User: How can a nanobody grip a site where small alanines and exposed backbone lie between acidic and basic side chains? The target is hydroxyisourate hydrolase from Pseudonocardia.

Target sequence: MPLTVEVVDLTHGRPASDVRVGLECSDGSVWTAVAAATTDESGRIDDWGGADGHDRDLRLVIDARRYFAAQGLLSSQADITIAVGPTSPWLVRHVPVLLAPFGYSTYTGLSS

Starting nanobody: EVQLVESGGGLVQAGGSLRLSCVASGISISGKVLAWYRQPPGNERDWVATISKSGTWYADSVKGRFTVSRDNAKNTLYLQMNSLEPEDTATYYCWDQSGKIWGQGTLVTVSS

A model of the two together, with the target as the first chain:
């Protein structure tokens, strides 16, 4: 099942489209970029070109600063990094991100 | 019907350059998230580069040598490959994130 990301712009009460998200994989100590994508008009990414294997240690790297700067807003300058551990291949990994200029909330949802 | 067709592959000596093209039909590429992946002989498919309406991203192994671009008028995605190395030998595929569609691939062989 694909890793899905959904980004909601809390400042404007809408999906956050065109948010740059990198996907990185670890081999134990080194993180390597294995894909990059942007959120669609619904604020979603649901396909990583096959890079999102269930048995991989993954993390999402979200460029929130670029998103808010494009709207003329100040924000945190750090990328948001969200760990996504290996899961059973039956489970859908869903990562919602509630995004504001100086903070975010997230949790890992599992479904079938 | 949506199709992506790669071309421009061939045999090139190390240190040389090559430009790949990916012509889309059935969709407009304007504003789309598009990527290049490659599959070396006998190996898994690896991410190379992504382009969105707002930016480009590259795998570390190709940074500074490869440039992804698009021409909306020709509905074509490009990959300019400079300073080619034998390790760049692979079949190169273009990919449309939203359509979840792959091209057929074009073979690049870099000889030493």
């Amino acid at each position: 099942m694909p890793l899905t990301v959904e980004v909601v712009d809390l400042t404007h009460g809408r999906p956050a489209s065109d948010v740059r998200v990198g996907l990185e994989c670890s081999d134990g100590s080194v993180w390597t970029a294995v894909a990059a994508a942007t959120t669609d008009e619904s604020g979603r990414i649901d396909d990583w070109g096959g890079a999102d294997g269930h048995d991989r240690d993954l993390r999402l790297v979200i460029d929130a600063r670029r998103y808010f700067a494009a709207q003329g807003l100040l924000s945190s300058q750090a990328d948001i990094t969200i760990a996504v551990g290996p899961t059973s291949p039956w489970l859908v990994r869903h990562v919602p991100v509630l995004l504001a200029p100086f903070g975010y909330s997230t949790y890992t949802g599992l479904s079938s | 019907e949506v199709q992506l067709v790669e071309s421009g592959g061939g045999l090139v000596q190390a240190g040389g350059s090559l430009r790949l093209s990916c012509v889309a039909s059935g969709i407009s590429i304007s504003g789309k998230v598009l990527a290049w992946y490659r599959q070396p002989p006998g190996n898994e498919r690896d991410w190379v580069a992504t382009i969105s309406k707002s930016g480009t991203w590259y795998a570390d192994s190709v940074k500074g040598r490869f440039t992804v671009s698009r021409d909306n008028a020709k509905n074509t995605l490009y990959l300019q490959m400079n300073s080619l190395e034998p390790e760049d030998t692979a079949t190169y595929y273009c990919w449309d994130q939203s359509g979840k569609i792959w091209g057929q691939g074009t073979l690049v062989t870099v000889s030493s």

Expert: It has to combine packing on a shallow surface with well-placed hydrogen bonds. All structures and binding effects here are computed, not measured. Numbering runs sequentially along each chain, following no antibody scheme, and residues are the nanobody's unless marked as the target's.

User: What does Ser52→Asn in CDR2 do?

Expert: Predicted binding is much weaker than at the start. Serine only grazes target Asp18 and Thr38, while asparagine hydrogen-bonds to both. Gln97 gains packing on target Ala37, but Trp57 loses target Thr38, suggesting that extra bulk disturbs its neighbours.

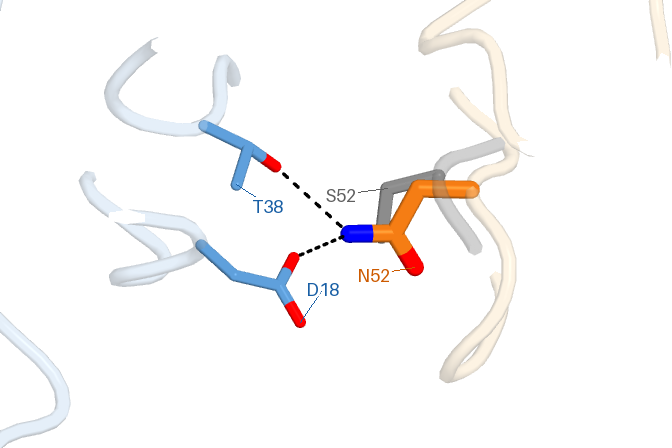
Ser52→Asn, with the old side chain gray, the new one orange, and target Asp18 and Thr38 blue. In every panel, a dashed line is a polar contact in that particular model; the text counts only contacts that most of the models share.

User: And Ser28→Thr with Val33→Ser, in CDR1?

Expert: This mutant is predicted to bind better and becomes the running best. Position 28 has no lasting contact either way. Valine brushes target Ala37 and Thr38, and serine only the latter, so the contacts leave the gain unexplained.

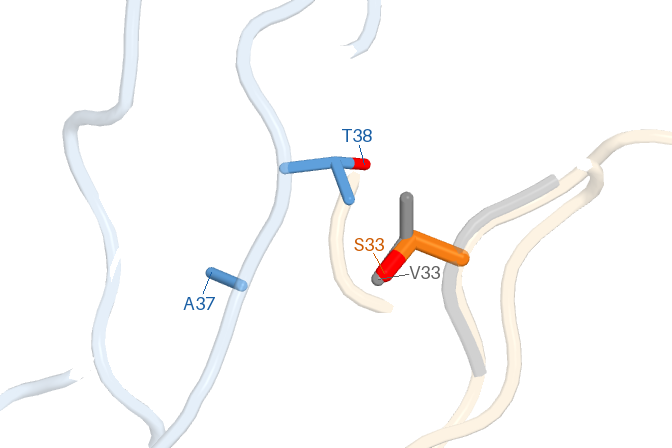
Val33→Ser beside target Ala37 and Thr38.

User: What about adding Thr50→Leu and Ser52→Arg in CDR2?

Expert: Predicted binding is far weaker. Thr50 normally rests against target Ala36 and hydrogen-bonds to its backbone, which leucine's side chain cannot do. The mutant cannot be placed reliably, so crowding by either residue is only a guess.

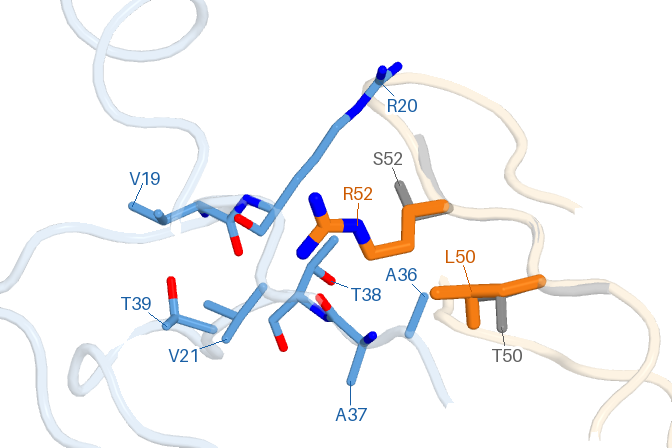
Thr50→Leu and Ser52→Arg overlaid on the earlier pose, near target Arg20, Ala36 and Thr38.

User: How does Gly55→Ala in CDR2 fare?

Expert: It is predicted to bind worse. Glycine skims target Arg20, whereas alanine meets target Arg66, and Ser33 and Ser52 gain hydrogen bonds. Those gains do not explain the loss; perhaps the loop needs glycine's backbone freedom.

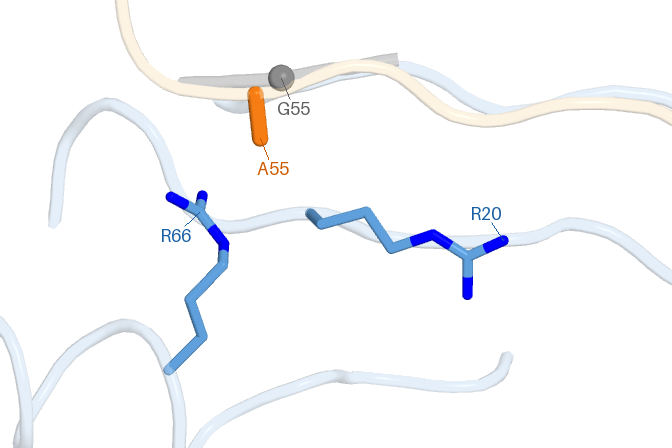
Gly55→Ala with target Arg20 and Arg66.

User: And Thr50→Val with Thr56→Phe?

Expert: Predicted binding weakens. Valine keeps threonine's packing on target Ala36 but lacks the hydroxyl that bonds there. Phe56's backbone bonds to target Arg20 and Ser33 to target Thr38, yet framework Tyr37 loses target Trp48 and Gly49, which may cost more.

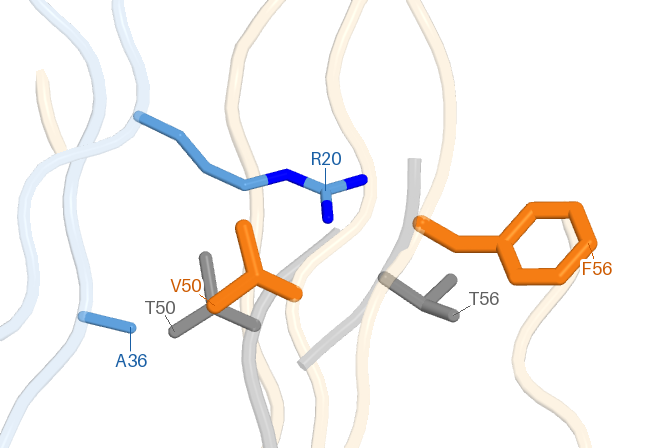
Thr50→Val and Thr56→Phe with target Arg20 and Ala36.

User: What happens with Ser54→Asp and Gly55→Ser?

Expert: The pair is predicted to bind worse. Ser54's hydrogen bond to target Asp18 gives way to a probably repulsive meeting of negative charges, and Lys53 loses that aspartate too. Ser55 hardly reaches target Arg66.

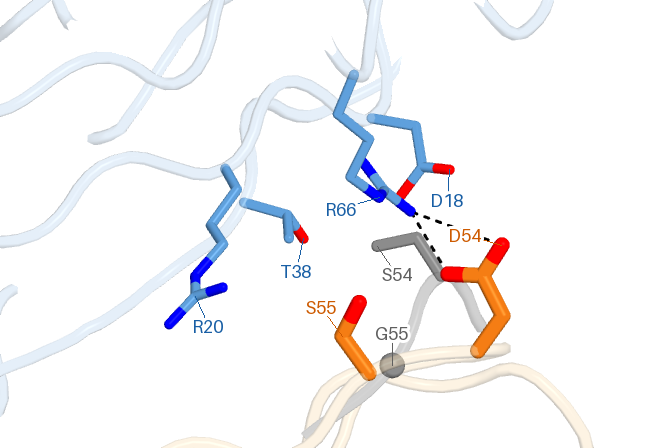
Ser54→Asp and Gly55→Ser near target Asp18, Arg20 and Arg66.

User: And Gly55→Asp with Trp57→Glu?

Expert: Predicted binding is much weaker. Both acids form salt bridges with target Arg20, and Asp55 adds one with target Arg66. However, tryptophan covers target Arg20, Ala36 and Thr38, and glutamate misses the last. Charge pairs, which must compete with water, may poorly replace a broad ring and a flexible glycine.

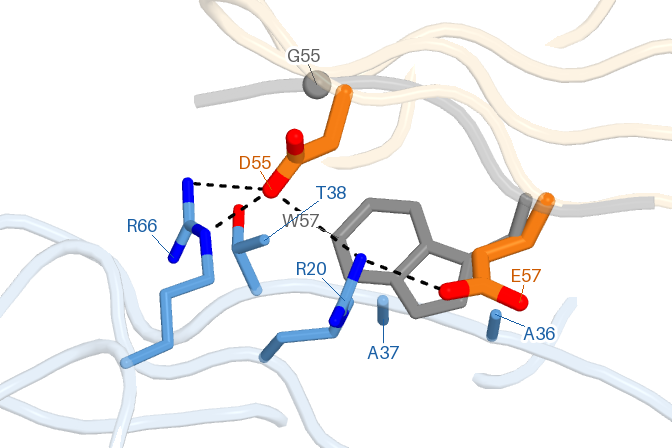
Gly55→Asp and Trp57→Glu near target Arg20, Ala36, Thr38 and Arg66.

User: What does Ser33→Thr do?

Expert: Predicted binding is stronger, and this becomes the running best, still carrying Thr28. A glancing contact with target Thr38 turns into a hydrogen bond. Threonine's extra methyl plausibly holds its hydroxyl in position.

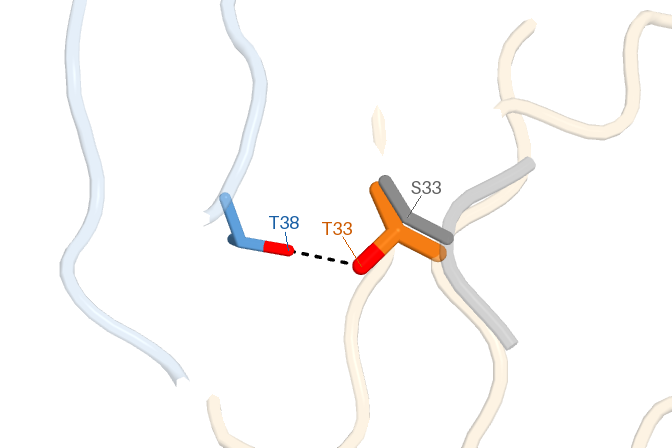
Ser33→Thr beside target Thr38.

User: From there, Thr33→Ser with Ser52→Leu?

Expert: That mutant is predicted to bind far worse. Position 33 gives up its hydrogen bond. Leucine lies against target Arg20, Ala37 and Thr38, but Lys53 and Ser54 both lose target Asp18, as though its bulk displaces the loop.

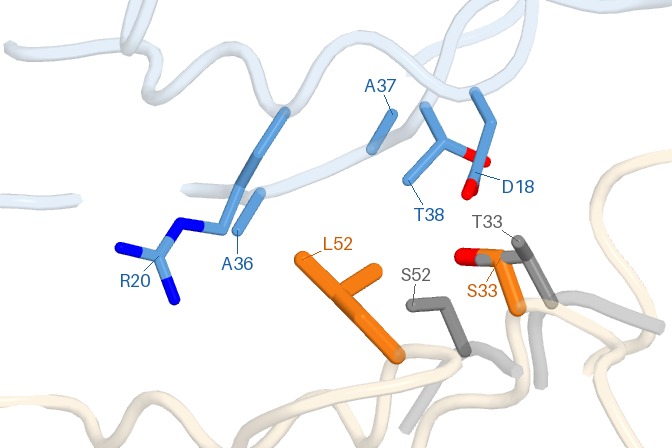
Thr33→Ser and Ser52→Leu near target Asp18, Arg20 and Thr38.

User: And Thr33→Tyr?

Expert: Predicted binding falls sharply. Threonine bonds to target Thr38, whereas the tyrosine mutant has no dependable docked arrangement. Its ring may be too large for this spot.

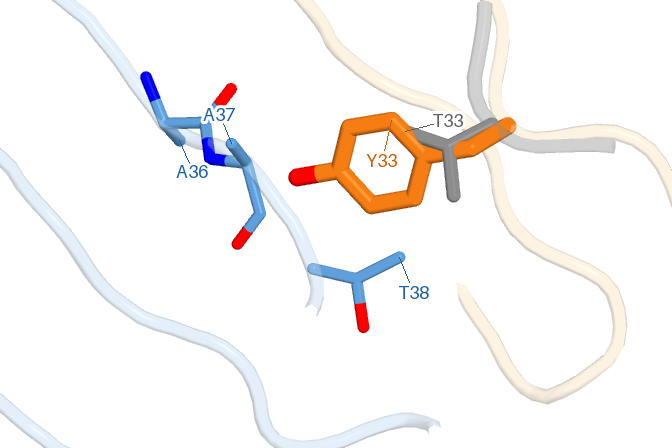
Thr33→Tyr with target Ala36, Ala37 and Thr38.

User: What about Gln97→Arg in CDR3?

Expert: It is predicted to bind much worse. Glutamine sits against target Ala37 and hydrogen-bonds to the backbone of target Thr38. Longer, charged arginine may not reproduce that fit, though its placement is too uncertain to tell.

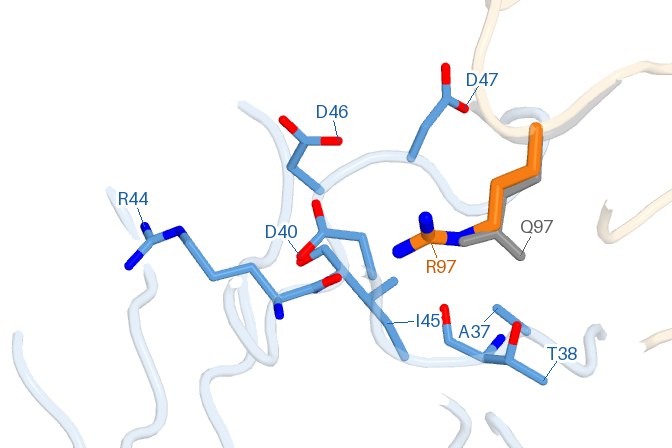
Gln97→Arg overlaid on the earlier pose, near target Ala37, Thr38 and Asp46.

User: And Thr33→Gln with Thr50→Asn?

Expert: Predicted binding is far weaker. Both amides preserve the hydrogen bonds to target Thr38 and Ala36. Despite some gains elsewhere, Tyr37 loses target Trp48 and Gly49, and Trp47 loses target Val34. Keeping those bonds with longer side chains may shift the framework.

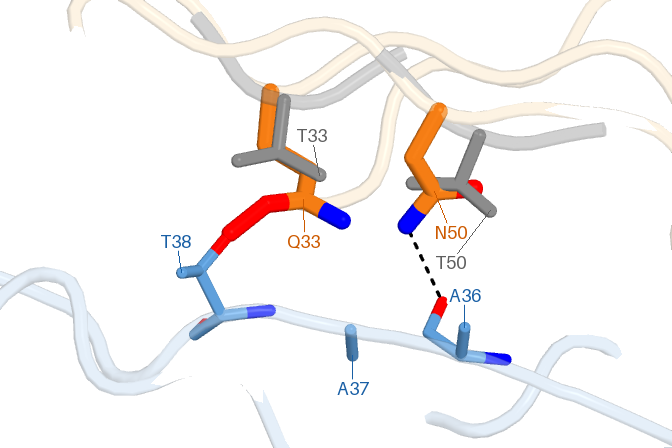
Thr33→Gln and Thr50→Asn with target Ala36, Ala37 and Thr38.

User: How about Thr50→Met with Ser54→Asn?

Expert: This mutant is predicted to bind worse. Asn54 retains serine's bonds to target Asp18 and Arg66. Methionine spreads across target Ala36 through Thr38 but forfeits the backbone hydrogen bond, a plausible cost, and Tyr37 leaves target Gly49.

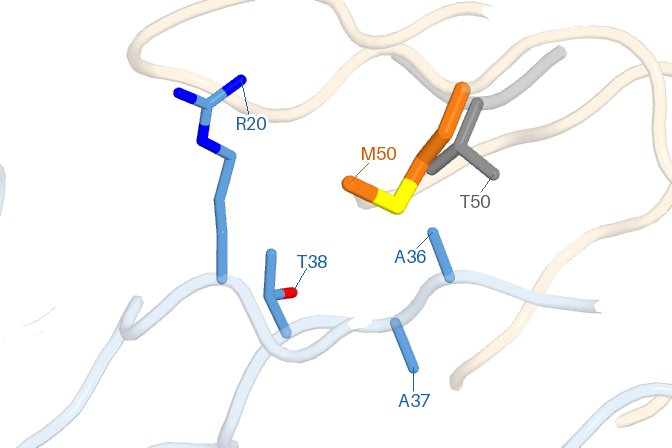
Thr50→Met near target Ala36, Ala37 and Thr38.

User: And Ser52→Leu with Ser54→Thr?

Expert: Together they make predicted binding much weaker. Leucine presses on target Arg20 and Thr38, and Thr54 bonds to target Arg66. Positions 53 and 54 lose target Asp18, as in the other Leu52 mutant, again suggesting crowding.

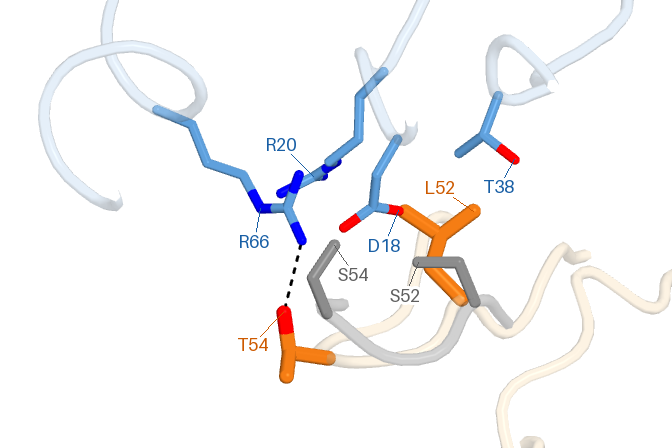
Ser52→Leu and Ser54→Thr with target Asp18, Arg20, Thr38 and Arg66.

User: What do Ser52→Gln and Ser54→Lys give?

Expert: Weaker predicted binding. Glutamine bonds to target Asp18 and Arg20, while position 54 keeps only its backbone bond to target Arg66. Thr33 loses its hydrogen bond, and Tyr37 switches from target Trp48 to target Ala36, implying a shifted interface.

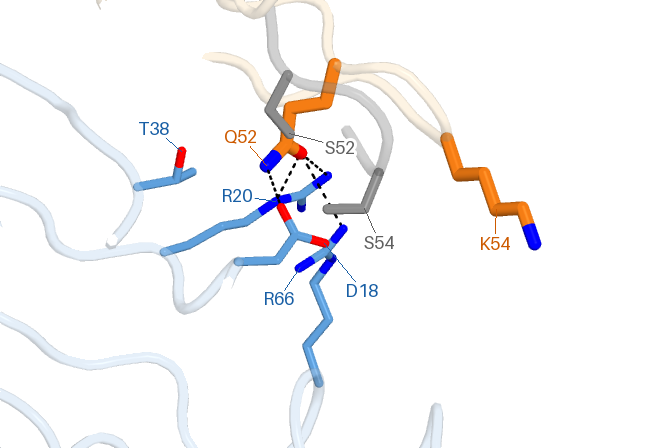
Ser52→Gln and Ser54→Lys near target Asp18, Arg20 and Arg66.

User: And Thr50→Gly alone?

Expert: It is predicted to bind worse. The packing and hydrogen bond at target Ala36 vanish, Tyr37 loses target Trp48 and Gly49, and Trp47 loses target Val34. This single substitution suggests that Thr50 helps seat the neighbouring framework.

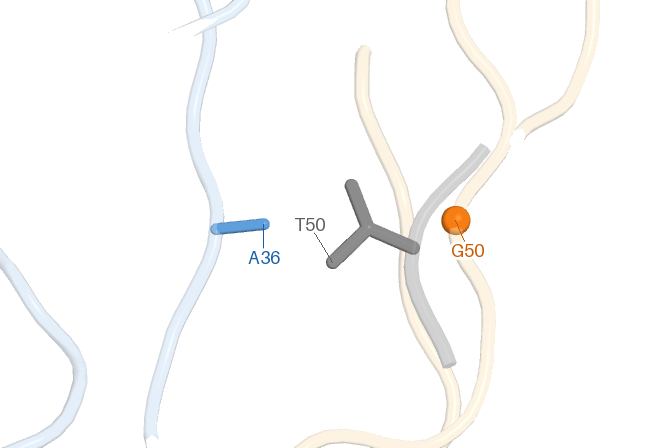
Thr50→Gly beside target Ala36.

User: What about Thr33→Ser with Trp57→Tyr?

Expert: Predicted binding is far weaker. Tyrosine still covers target Arg20 and Ala36, but target Thr38 loses both the ring's packing and the bond from position 33. Lys53 also leaves target Asp18. Either substitution could contribute.

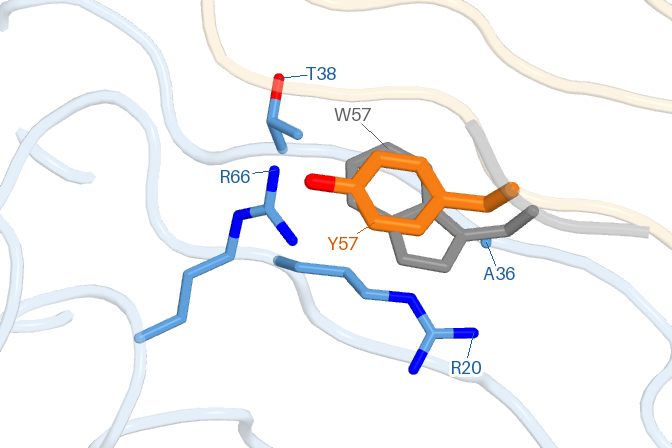
Trp57→Tyr near target Arg20, Ala36 and Thr38.

User: And Ser52→Thr with Ser54→Gly?

Expert: The mutant is predicted to bind worse. Threonine adds packing against target Thr38, but glycine has no hydroxyl for target Asp18, and Lys53 loses that contact too. The added packing apparently fails to compensate.

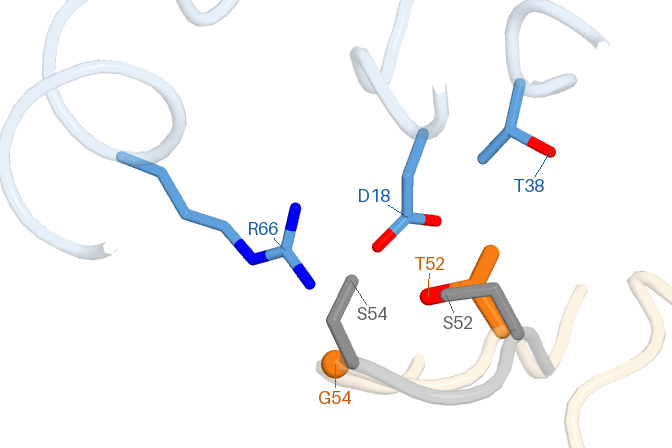
Ser52→Thr and Ser54→Gly with target Asp18, Thr38 and Arg66.

User: What does Gly55→Arg do?

Expert: Predicted binding is weaker. Glycine has no persistent contact in the running best, while arginine lies against target Arg20, bringing positive charges together. Ser54 trades target Asp18 for that same partner. Repulsion may add to the cost of replacing glycine.

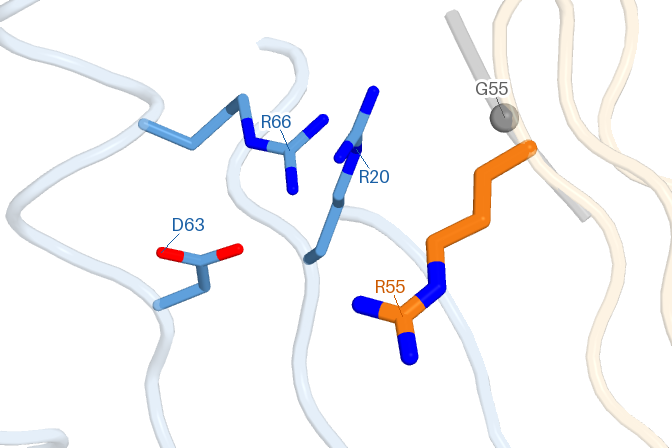
Gly55→Arg with target Arg20, Asp63 and Arg66.

User: Which design is best overall?

Expert: The one carrying Ser28→Thr and Val33→Thr. It is predicted to bind far better than the start, with a confidently modelled interface.

Final sequence: EVQLVESGGGLVQAGGSLRLSCVASGITISGKTLAWYRQPPGNERDWVATISKSGTWYADSVKGRFTVSRDNAKNTLYLQMNSLEPEDTATYYCWDQSGKIWGQGTLVTVSS

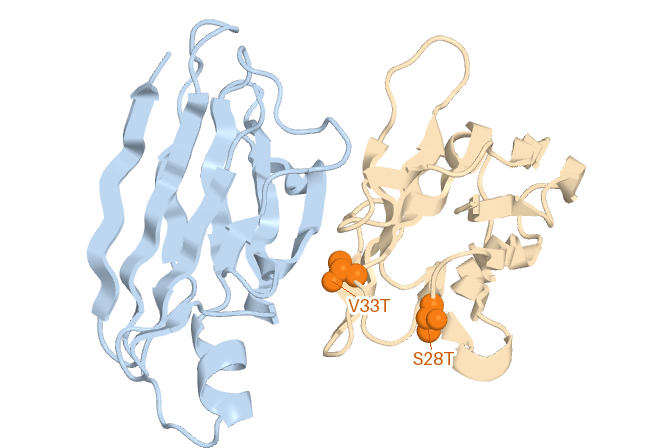
The final complex, with the target pale blue, the nanobody pale orange, and the side chains from Ser28→Thr and Val33→Thr as orange spheres.

User: So what does this target want from a binder?

Expert: The predictions favor short hydroxyl side chains at the core: Thr33 for target Thr38, Thr50 for the backbone of target Ala36, and Ser54, beside Lys53, for target Asp18. Gln97 adds a neutral amide for the backbone of target Thr38. Thr28 has no demonstrated role of its own.

Broad aromatics supply the packing, with Trp57 across target Arg20, Ala36 and Thr38. Trp47 covers target Ala33 through Ala36, while Tyr37, Trp95 and Trp102 hold the loop around target Trp48 and Lys100 pairs with target Asp46, although no mutant tests these five.

The predictions also favor a small serine at 52 and glycine at 55. They argue against bulk at 33, 50 or 52, like charges beside target Asp18 or Arg20, and new contacts that come at the expense of the existing fit.